# A minibinder against a DUF4279 domain-containing protein from Labrys

Target sequence: MSNVVPFGRKKQDDENSQQDMQRFDVQLFIVHPSIEPDEITAAIGLEPTRQHPAGKPRVTPKGTSLPGVYPDTRWRYSERHHVEEQWFASSVEELVDRLLPHKSFLLGLRESGGETCVIVQFLGDGYFGDEVPLRTLAKLVELGLDFGIEVFDVPQN

Starting minibinder, 66 residues: MTFDLSDPAQRAEFLRRARELAAEIRRRSRRPKQSAEEVYDAVLEVFAVRGVELTGDLDPVLEAFD

Predicted structure:
Amino acid sequence: MSNVVPFGRKKQDDENSQQDMQRFDVQLFIVHPSIEPDEITAAIGLEPTRQHPAGKPRVTPKGTSLPGVYPDTRWRYSERHHVEEQWFASSVEELVDRLLPHKSFLLGLRESGGETCVIVQFLGDGYFGDEVPLRTLAKLVELGLDFGIEVFDVPQN
Amino acid sequence: MTFDLSDPAQRAEFLRRARELAAEIRRRSRRPKQSAEEVYDAVLEVFAVRGVELTGDLDPVLEAFD
């Protein structure tokens, strides 16, 4: 037919558009003026994906020196999910439920000058709609956790 | 799309793009104290989502965000 120009370019030429797997990360992010990152890991039992200790010389991943020292401790745990497998609000609730036993520790971080938050990072285009139920919001407040959202753009190609 | 950071021309072009994205992230962020490391991680995640692959040493990229 006369649809010759976009050979293989039909809107459905990739019948598996769901194979462009939309992903999201659910994270616990902690900033603290002085706590050692290993104390956070020991207290809550989550292995961080990124950390650096307050007051230590800054280094690259390969150990090359950077100017200055880290002004605070930063500790980040992250877990990646695929939208086909789970809604992001469910993943938030699951993480928050794992944190409930550590309420005193988490509140203690804030009392000593720390910042604590749960972050959702949306990775990819498409629809990410969901509802965080009041029960989950109440648990975030109980644990003193802020809730953050980051949206990462996806190339149109 | 791939940038080979061992090639000086490709490294320079990648760093130009990375600095522009870092500036946009900092301008749009409401958090006043994003660390260089957080901006670096965000820049790399945006490029990963966009399908950009990198080969070679990434240390110069983090150094460029100081």

The binder's helix 2 lies across the target's strands, where the hydrophobic F29, L123 and F152 sit among charged residues such as R50, R74 and R80. Helix 3 and its adjoining loops meet a target loop running from R58 to L66.

All structures here, and all gains, losses and ties in binding, are estimated by computation rather than measured. Each mutant is built from and compared with the reference, the best design so far. Replacements are always in the binder.

## Helix 2 and the target's strands

What do E45K and D66S do to the starting design? Binder E45, in helix 2, pairs with target R80 and rests against L123 and F152, while the terminal D66 pairs with target R58.

Predicted affinity rises, and this mutant becomes the reference. K45 forms a salt bridge with target D25, hydrogen-bonds to Q121 and stays against F152, and binder A42 now meets F152 too. S66 has no lasting contact. The lysine's new partners may outweigh its nearness to the positive target R80, though neither replacement is tested alone.

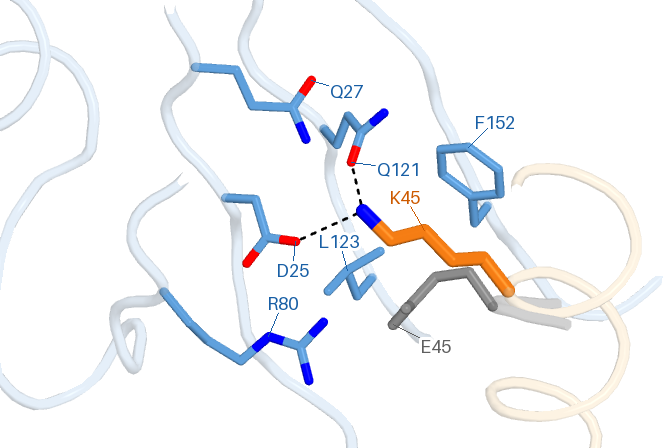
E45K among target D25, R80, Q121 and F152, with the old side chain gray, the new one orange and target residues blue. In every panel, a dashed line is a polar contact in that particular model; the description keeps to bonds found in a majority of the models.

How do A42E and D57E fare? Binder A42, in helix 2, touches target F152, and D57, in the loop before helix 3, pairs with target K62.

The pair is predicted to diminish binding. E42 lands near the like charge of target E150, and E57 loses its partner. The binder shifts, making new contacts through positions 32 and 34 but breaking the bridge from its E37 to target R58. Repulsion between the acids may drive the move.

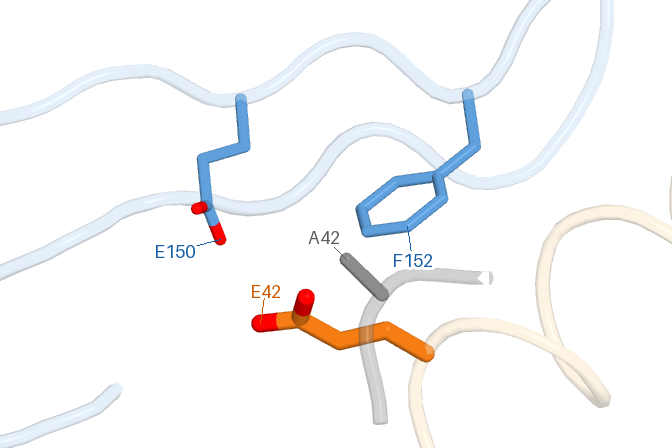
A42E beside target E150 and F152.

What follows from E38S with V49I, both in helix 2? Binder E38 lies against target F29 and R74, forming a salt bridge with the arginine, and V49 sits on target L123, G124 and F152.

Predicted affinity falls. I49 keeps the valine's contacts, whereas S38 only grazes target R74 and R76. Serine is short and uncharged, so the lost bridge and packing are the likelier cause.

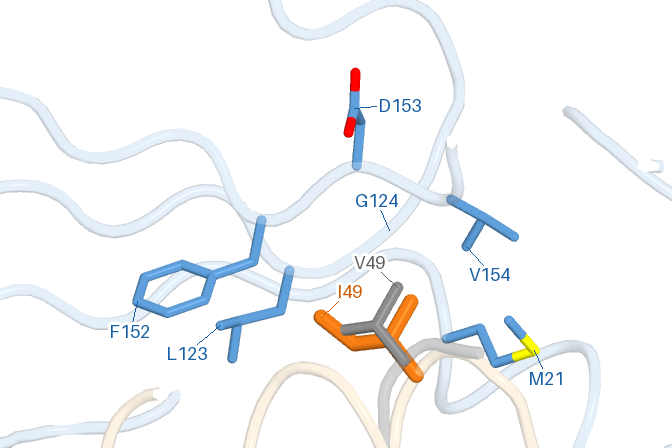
V49I against target L123, G124 and F152.

## The charged side of helix 2

What is the effect of A36K and E37L? Early in helix 2, binder A36 just brushes target R58, and E37 makes a salt bridge with it.

Predicted affinity falls sharply. Neither new residue holds a contact, and the binder moves, with its K33 reaching target E115 and its A42 leaving F152. Removing an acid and adding a base probably both suit this arginine poorly.

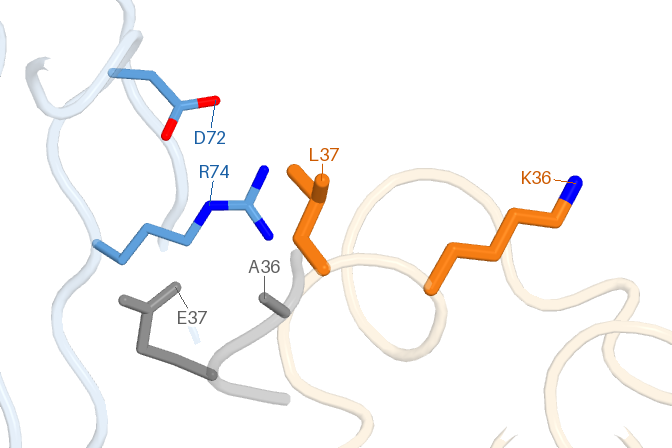
E37L and A36K with target D72 and R74, the old binder overlaid on the new pose.

How does the binder respond to D41E and D59H? Its D41 pairs with target R50, and its D59, in helix 3, nestles against target T60 and K62 while hydrogen-bonding to T60 and T64.

These replacements are predicted to diminish binding. E41 keeps the charge but loses the bridge, only skimming target R76. H59 touches target T60 without the hydrogen bonds, and binder D57 lets go of K62. Both places seem to suit aspartate's short reach.

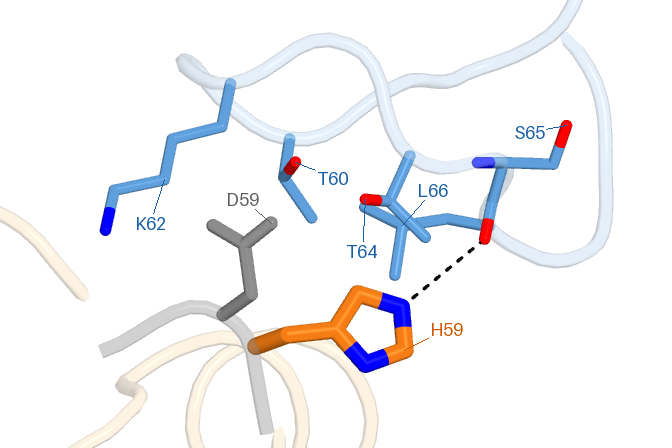
D59H near target T60, K62 and T64.

What about E37Q with R50V? Binder E37 pairs with target R58, and the binder's own R50, late in helix 2, lightly touches target P155.

There is a steep fall in predicted affinity. V50 finds target V154, but Q37 makes only a glancing contact with target R50. Glutamine has glutamate's size without its charge, which points to the missing salt bridge, although the valine may share the cost.

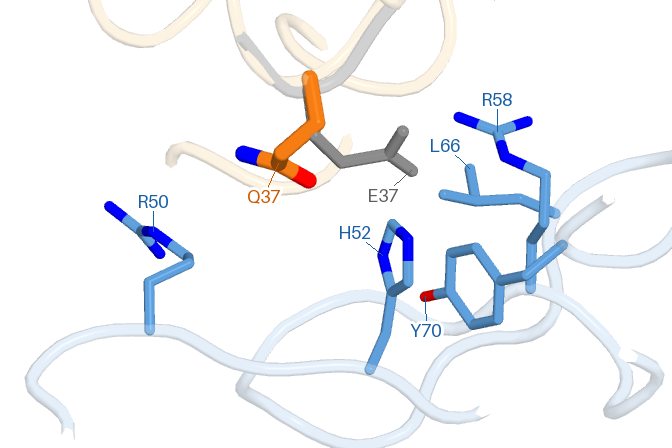
E37Q with target R50, H52 and R58.

Where do E38L and K45Y lead? Binder E38 engages target F29 and R74, and K45 engages target D25, Q121 and F152.

They are predicted to diminish binding greatly. The complex cannot be modelled reliably, so no new contacts can be trusted. Two charged anchors disappear together, and their hydrophobic neighbours apparently offer too little in exchange.

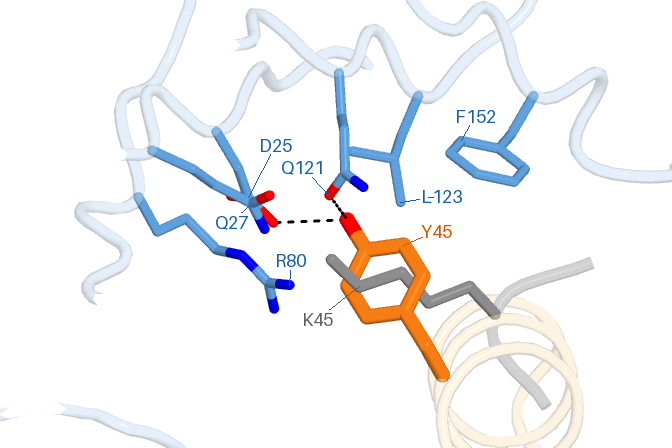
K45Y with target D25, R80, Q121 and F152.

What happens with E37M and E38R? These adjacent binder glutamates pair with target R58 and R74, respectively.

Predicted affinity falls a long way, and the binder's placement is again uncertain. A plausible reading is that both bridges are lost while a positive charge is brought toward an arginine-rich surface.

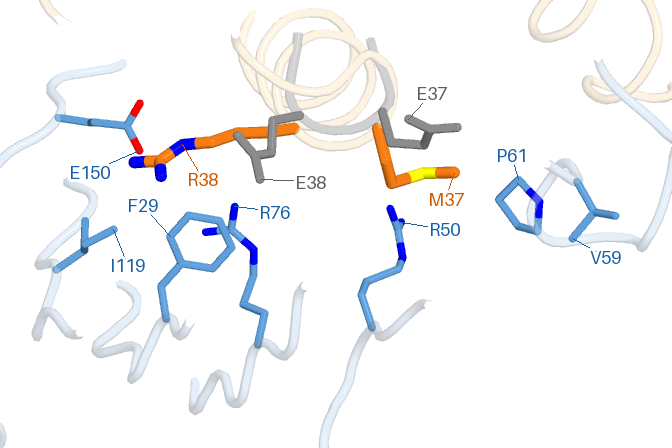
E38R and E37M with target F29, R50, R76 and E150.

## The two ends of helix 2

What comes of V49S and R50K? Binder V49 covers target L123, G124 and F152, and binder R50 grazes target P155.

Predicted affinity falls. K50 gains salt bridges with target D125 and D153, and binder L21 reaches V154, but S49 hardly meets G124 and F152. New ion pairs at the rim may not repay the loss of hydrophobic packing.

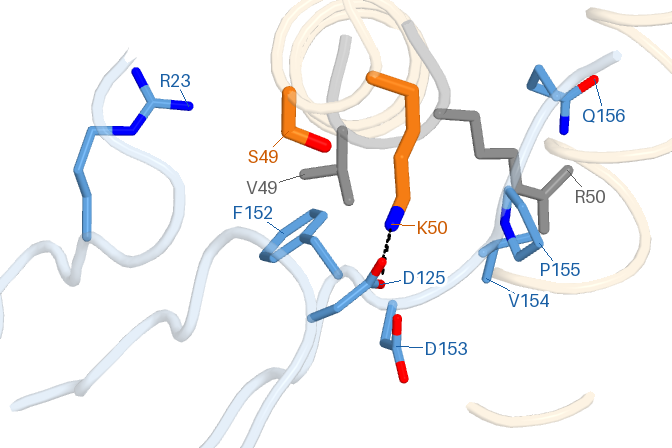
V49S and R50K near target D125, F152, D153 and P155.

How do S35D and R50Q compare with the reference? Binder S35, just before helix 2, leans on target R74, and binder R50 has only its light contact with P155.

Predicted affinity is about unchanged. D35 bridges to target R74 but also approaches the negative D72, so attraction and repulsion may cancel. Q50 rests on target P155, and binder E38 adds a bridge to R76. Arginine seems dispensable at binder position 50.

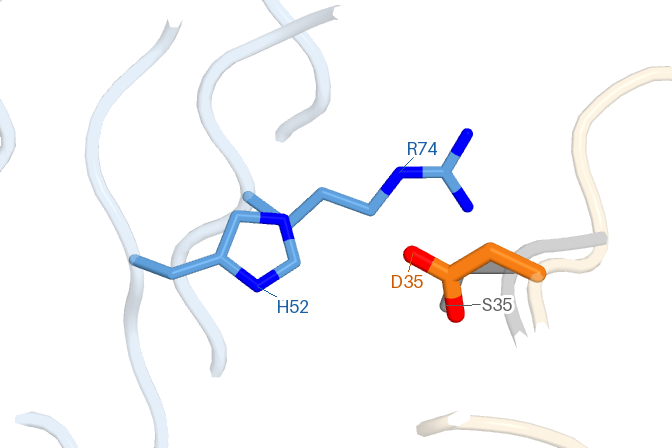
S35D with target H52 and R74.

What do E38F and L62M bring? Binder E38 sits against target F29 and R74, and L62, in helix 3, against target T60 and L66.

They are predicted to diminish binding. F38 makes only faint contact with target R76 and E150, and M62 trades target L66 for P61. Among other rearrangements, binder K33 loses its backbone hydrogen bond to target R74. An aromatic ring appears to be a poor substitute for the acid, even with target F29 nearby.

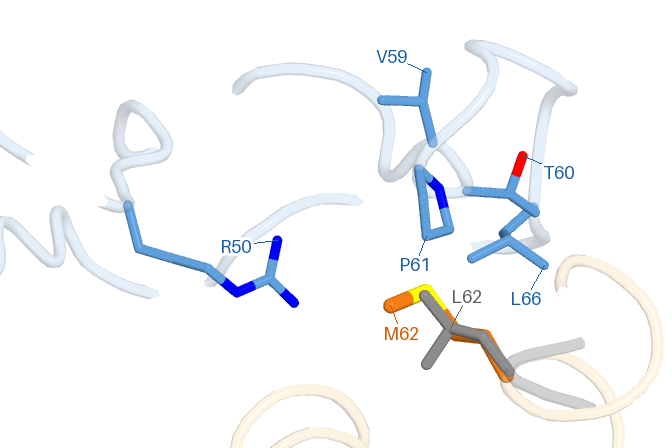
L62M with target T60, P61 and L66.

What is the result of E38K with A48V? Binder E38 pairs with target R74, whereas A48, also in helix 2, makes no regular contact.

Predicted affinity falls heavily, and no dependable pose emerges. As with E38R, reversing the charge beside target R74 is the natural suspect, though an effect of valine on the helix cannot be excluded.

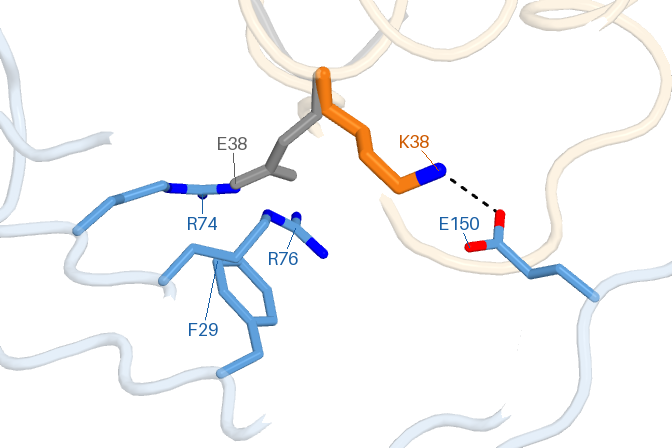
E38K with target F29, R74 and R76.

How do R31M and E37D play out? Binder R31, in the loop before helix 2, touches target F29, and E37 pairs with target R58.

Predicted affinity holds roughly level. D37 preserves the bridge, M31 settles against target I119 and E150, and binder K33 pairs with target E115. Charge seems to matter more than length at position 37.

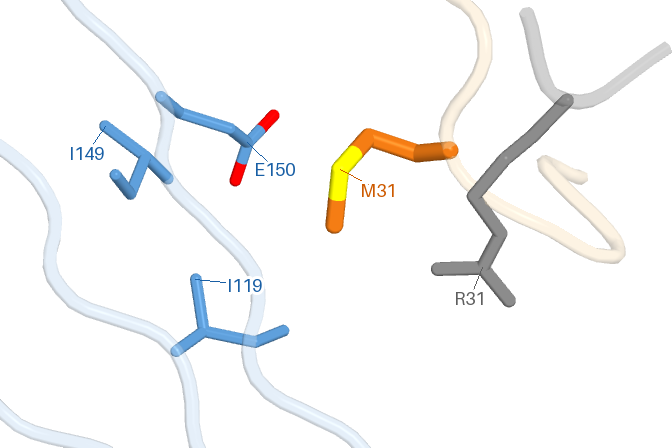
R31M near target I119 and E150, the old binder overlaid on the new pose.

What changes with A36D and E37G? Binder A36 skims target R58, the salt-bridge partner of E37.

This mutant is predicted to diminish binding. Neither new residue keeps hold of the target, although binder K33 again pairs with target E115. An acid one position earlier apparently cannot take over the bridge, and glycine may also loosen the helix.

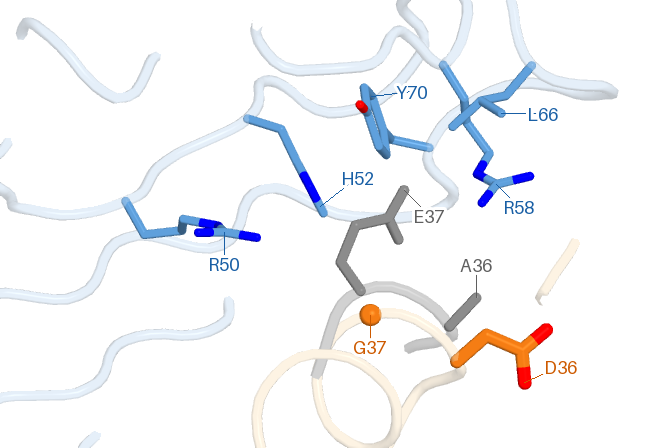
E37G and A36D with target R50, R58 and Y70.

## The loop before helix 2 and other contacts

What do K33N and V46S do? Binder K33, in the loop, hydrogen-bonds through its backbone to target R74, and V46, in helix 2, lies against target F152.

The pair is predicted to boost binding and becomes the reference, with K45 and S66 retained. N33 keeps the backbone bond, while S46 only brushes target F152. Removing a positive charge near target R74 might help, but the contacts do not explain the gain.

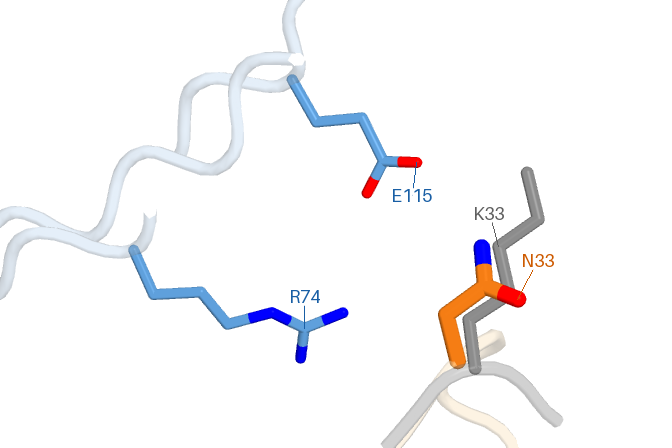
K33N with target R74 and E115.

How does the new reference take E38Q and D57E? Binder E38 contacts target F29 and bridges to R74, and D57 bridges to target K62.

Predicted affinity falls. E57 keeps its bridge this time, and Q38 stays against target F29 and R74, with a hydrogen bond in place of the salt bridge. The lost charge is the likelier cause, consistent with the other replacements at 38, though D57E also appears only in mutants that lose ground.

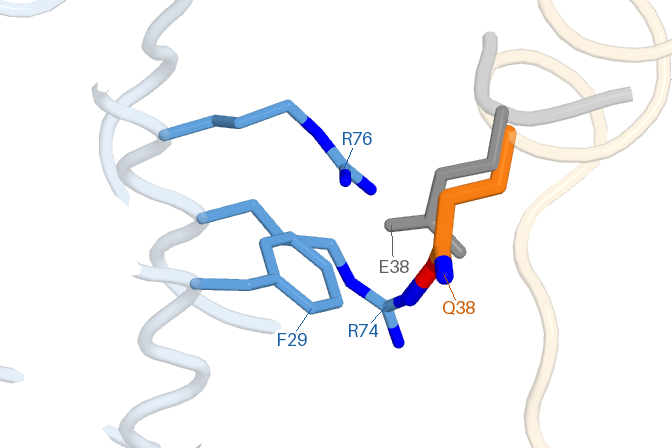
E38Q with target F29, R74 and R76.

What follows from R31S and V49R? Binder R31 touches target F29, and V49 rests on target L123 and F152.

A large fall in affinity is predicted. S31 loses touch with the target. R49 pairs with target D125, hydrogen-bonds to the G124 backbone and contacts F152 and D153, but leaves L123, while binder R50 comes away from P155. As with V49S, polar gains may not make up for uncovering target L123, and the shortened residue 31 may add to the loss.

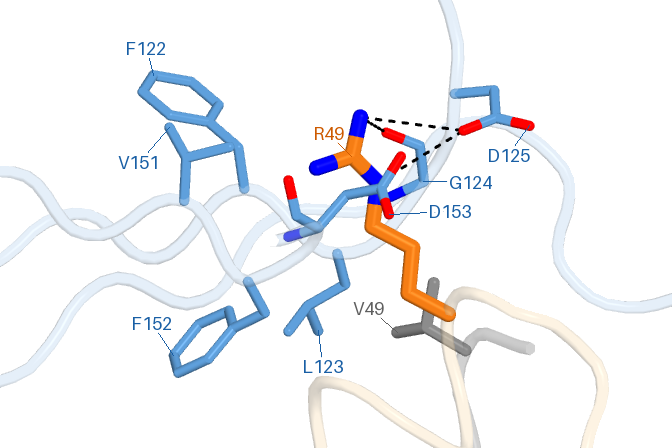
V49R among target L123, G124, D125 and F152.

What is the effect of P32L and E63I? Binder P32, in the loop, has no persistent contact, and E63, in helix 3, lies against target L66.

Predicted affinity rises, making this mutant the reference. L32 rests against target E150, and binder N33 exchanges its backbone bond to R74 for a hydrogen bond to E150. I63 stays on target L66. Removing proline may let the loop resettle, and isoleucine is a more natural partner for leucine, so either could contribute.

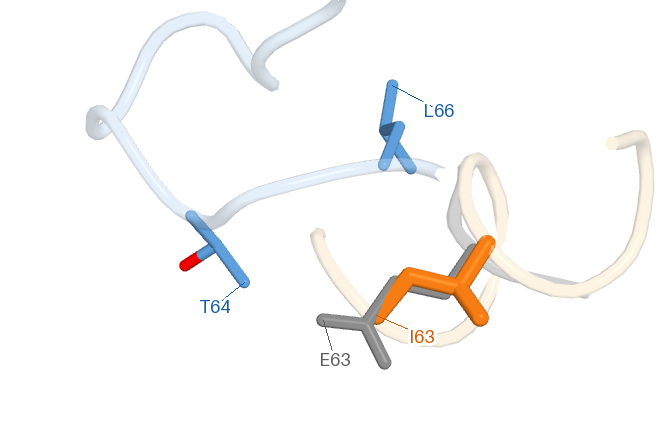
E63I beside target T64 and L66.

## The whole interface

The best design carries P32L, K33N, E45K, V46S, E63I and D66S. Its interface is modelled with confidence, and its predicted affinity is far above that of the start.

Final sequence: MTFDLSDPAQRAEFLRRARELAAEIRRRSRRLNQSAEEVYDAVLKSFAVRGVELTGDLDPVLIAFS

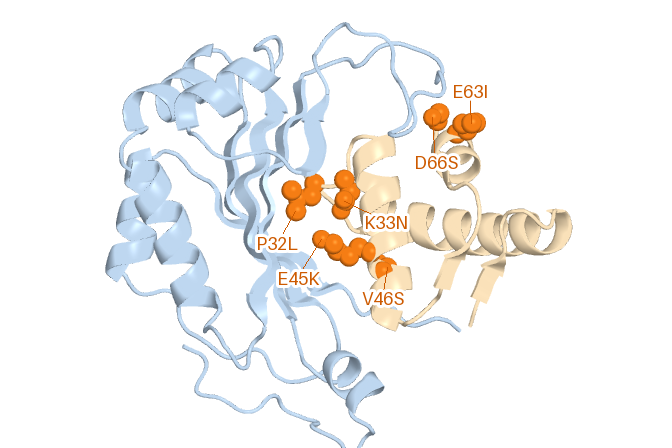
The final complex, with the target pale blue, the binder pale orange and side chains that differ from the start as orange spheres.

Because replacements come in pairs, the preference at any one position is an inference. Most consistently, the predictions favor acids facing the target's arginines: glutamate or aspartate at binder position 37 for target R58, and glutamate at 38 for target R74. They also favor keeping the binder's aspartates at 41, 57 and 59, opposite target R50, K62 and the T60 and T64 pair.

Around target F152, the predictions favor a small alanine at binder position 42, a lysine at 45 that reaches target D25 and Q121, and valine at 49 to cover target L123, while serine is accepted at 46. Leucine at 62 and isoleucine at 63 suit target L66, and leucine at 32 and asparagine at 33 suit target E150. Binder positions 35, 50 and 66 appear more forgiving.

The predictions argue against neutral or positive side chains at binder positions 37 and 38, an acid at 42 beside target E150, and polar side chains at 49, even when the mutant gains salt bridges nearby.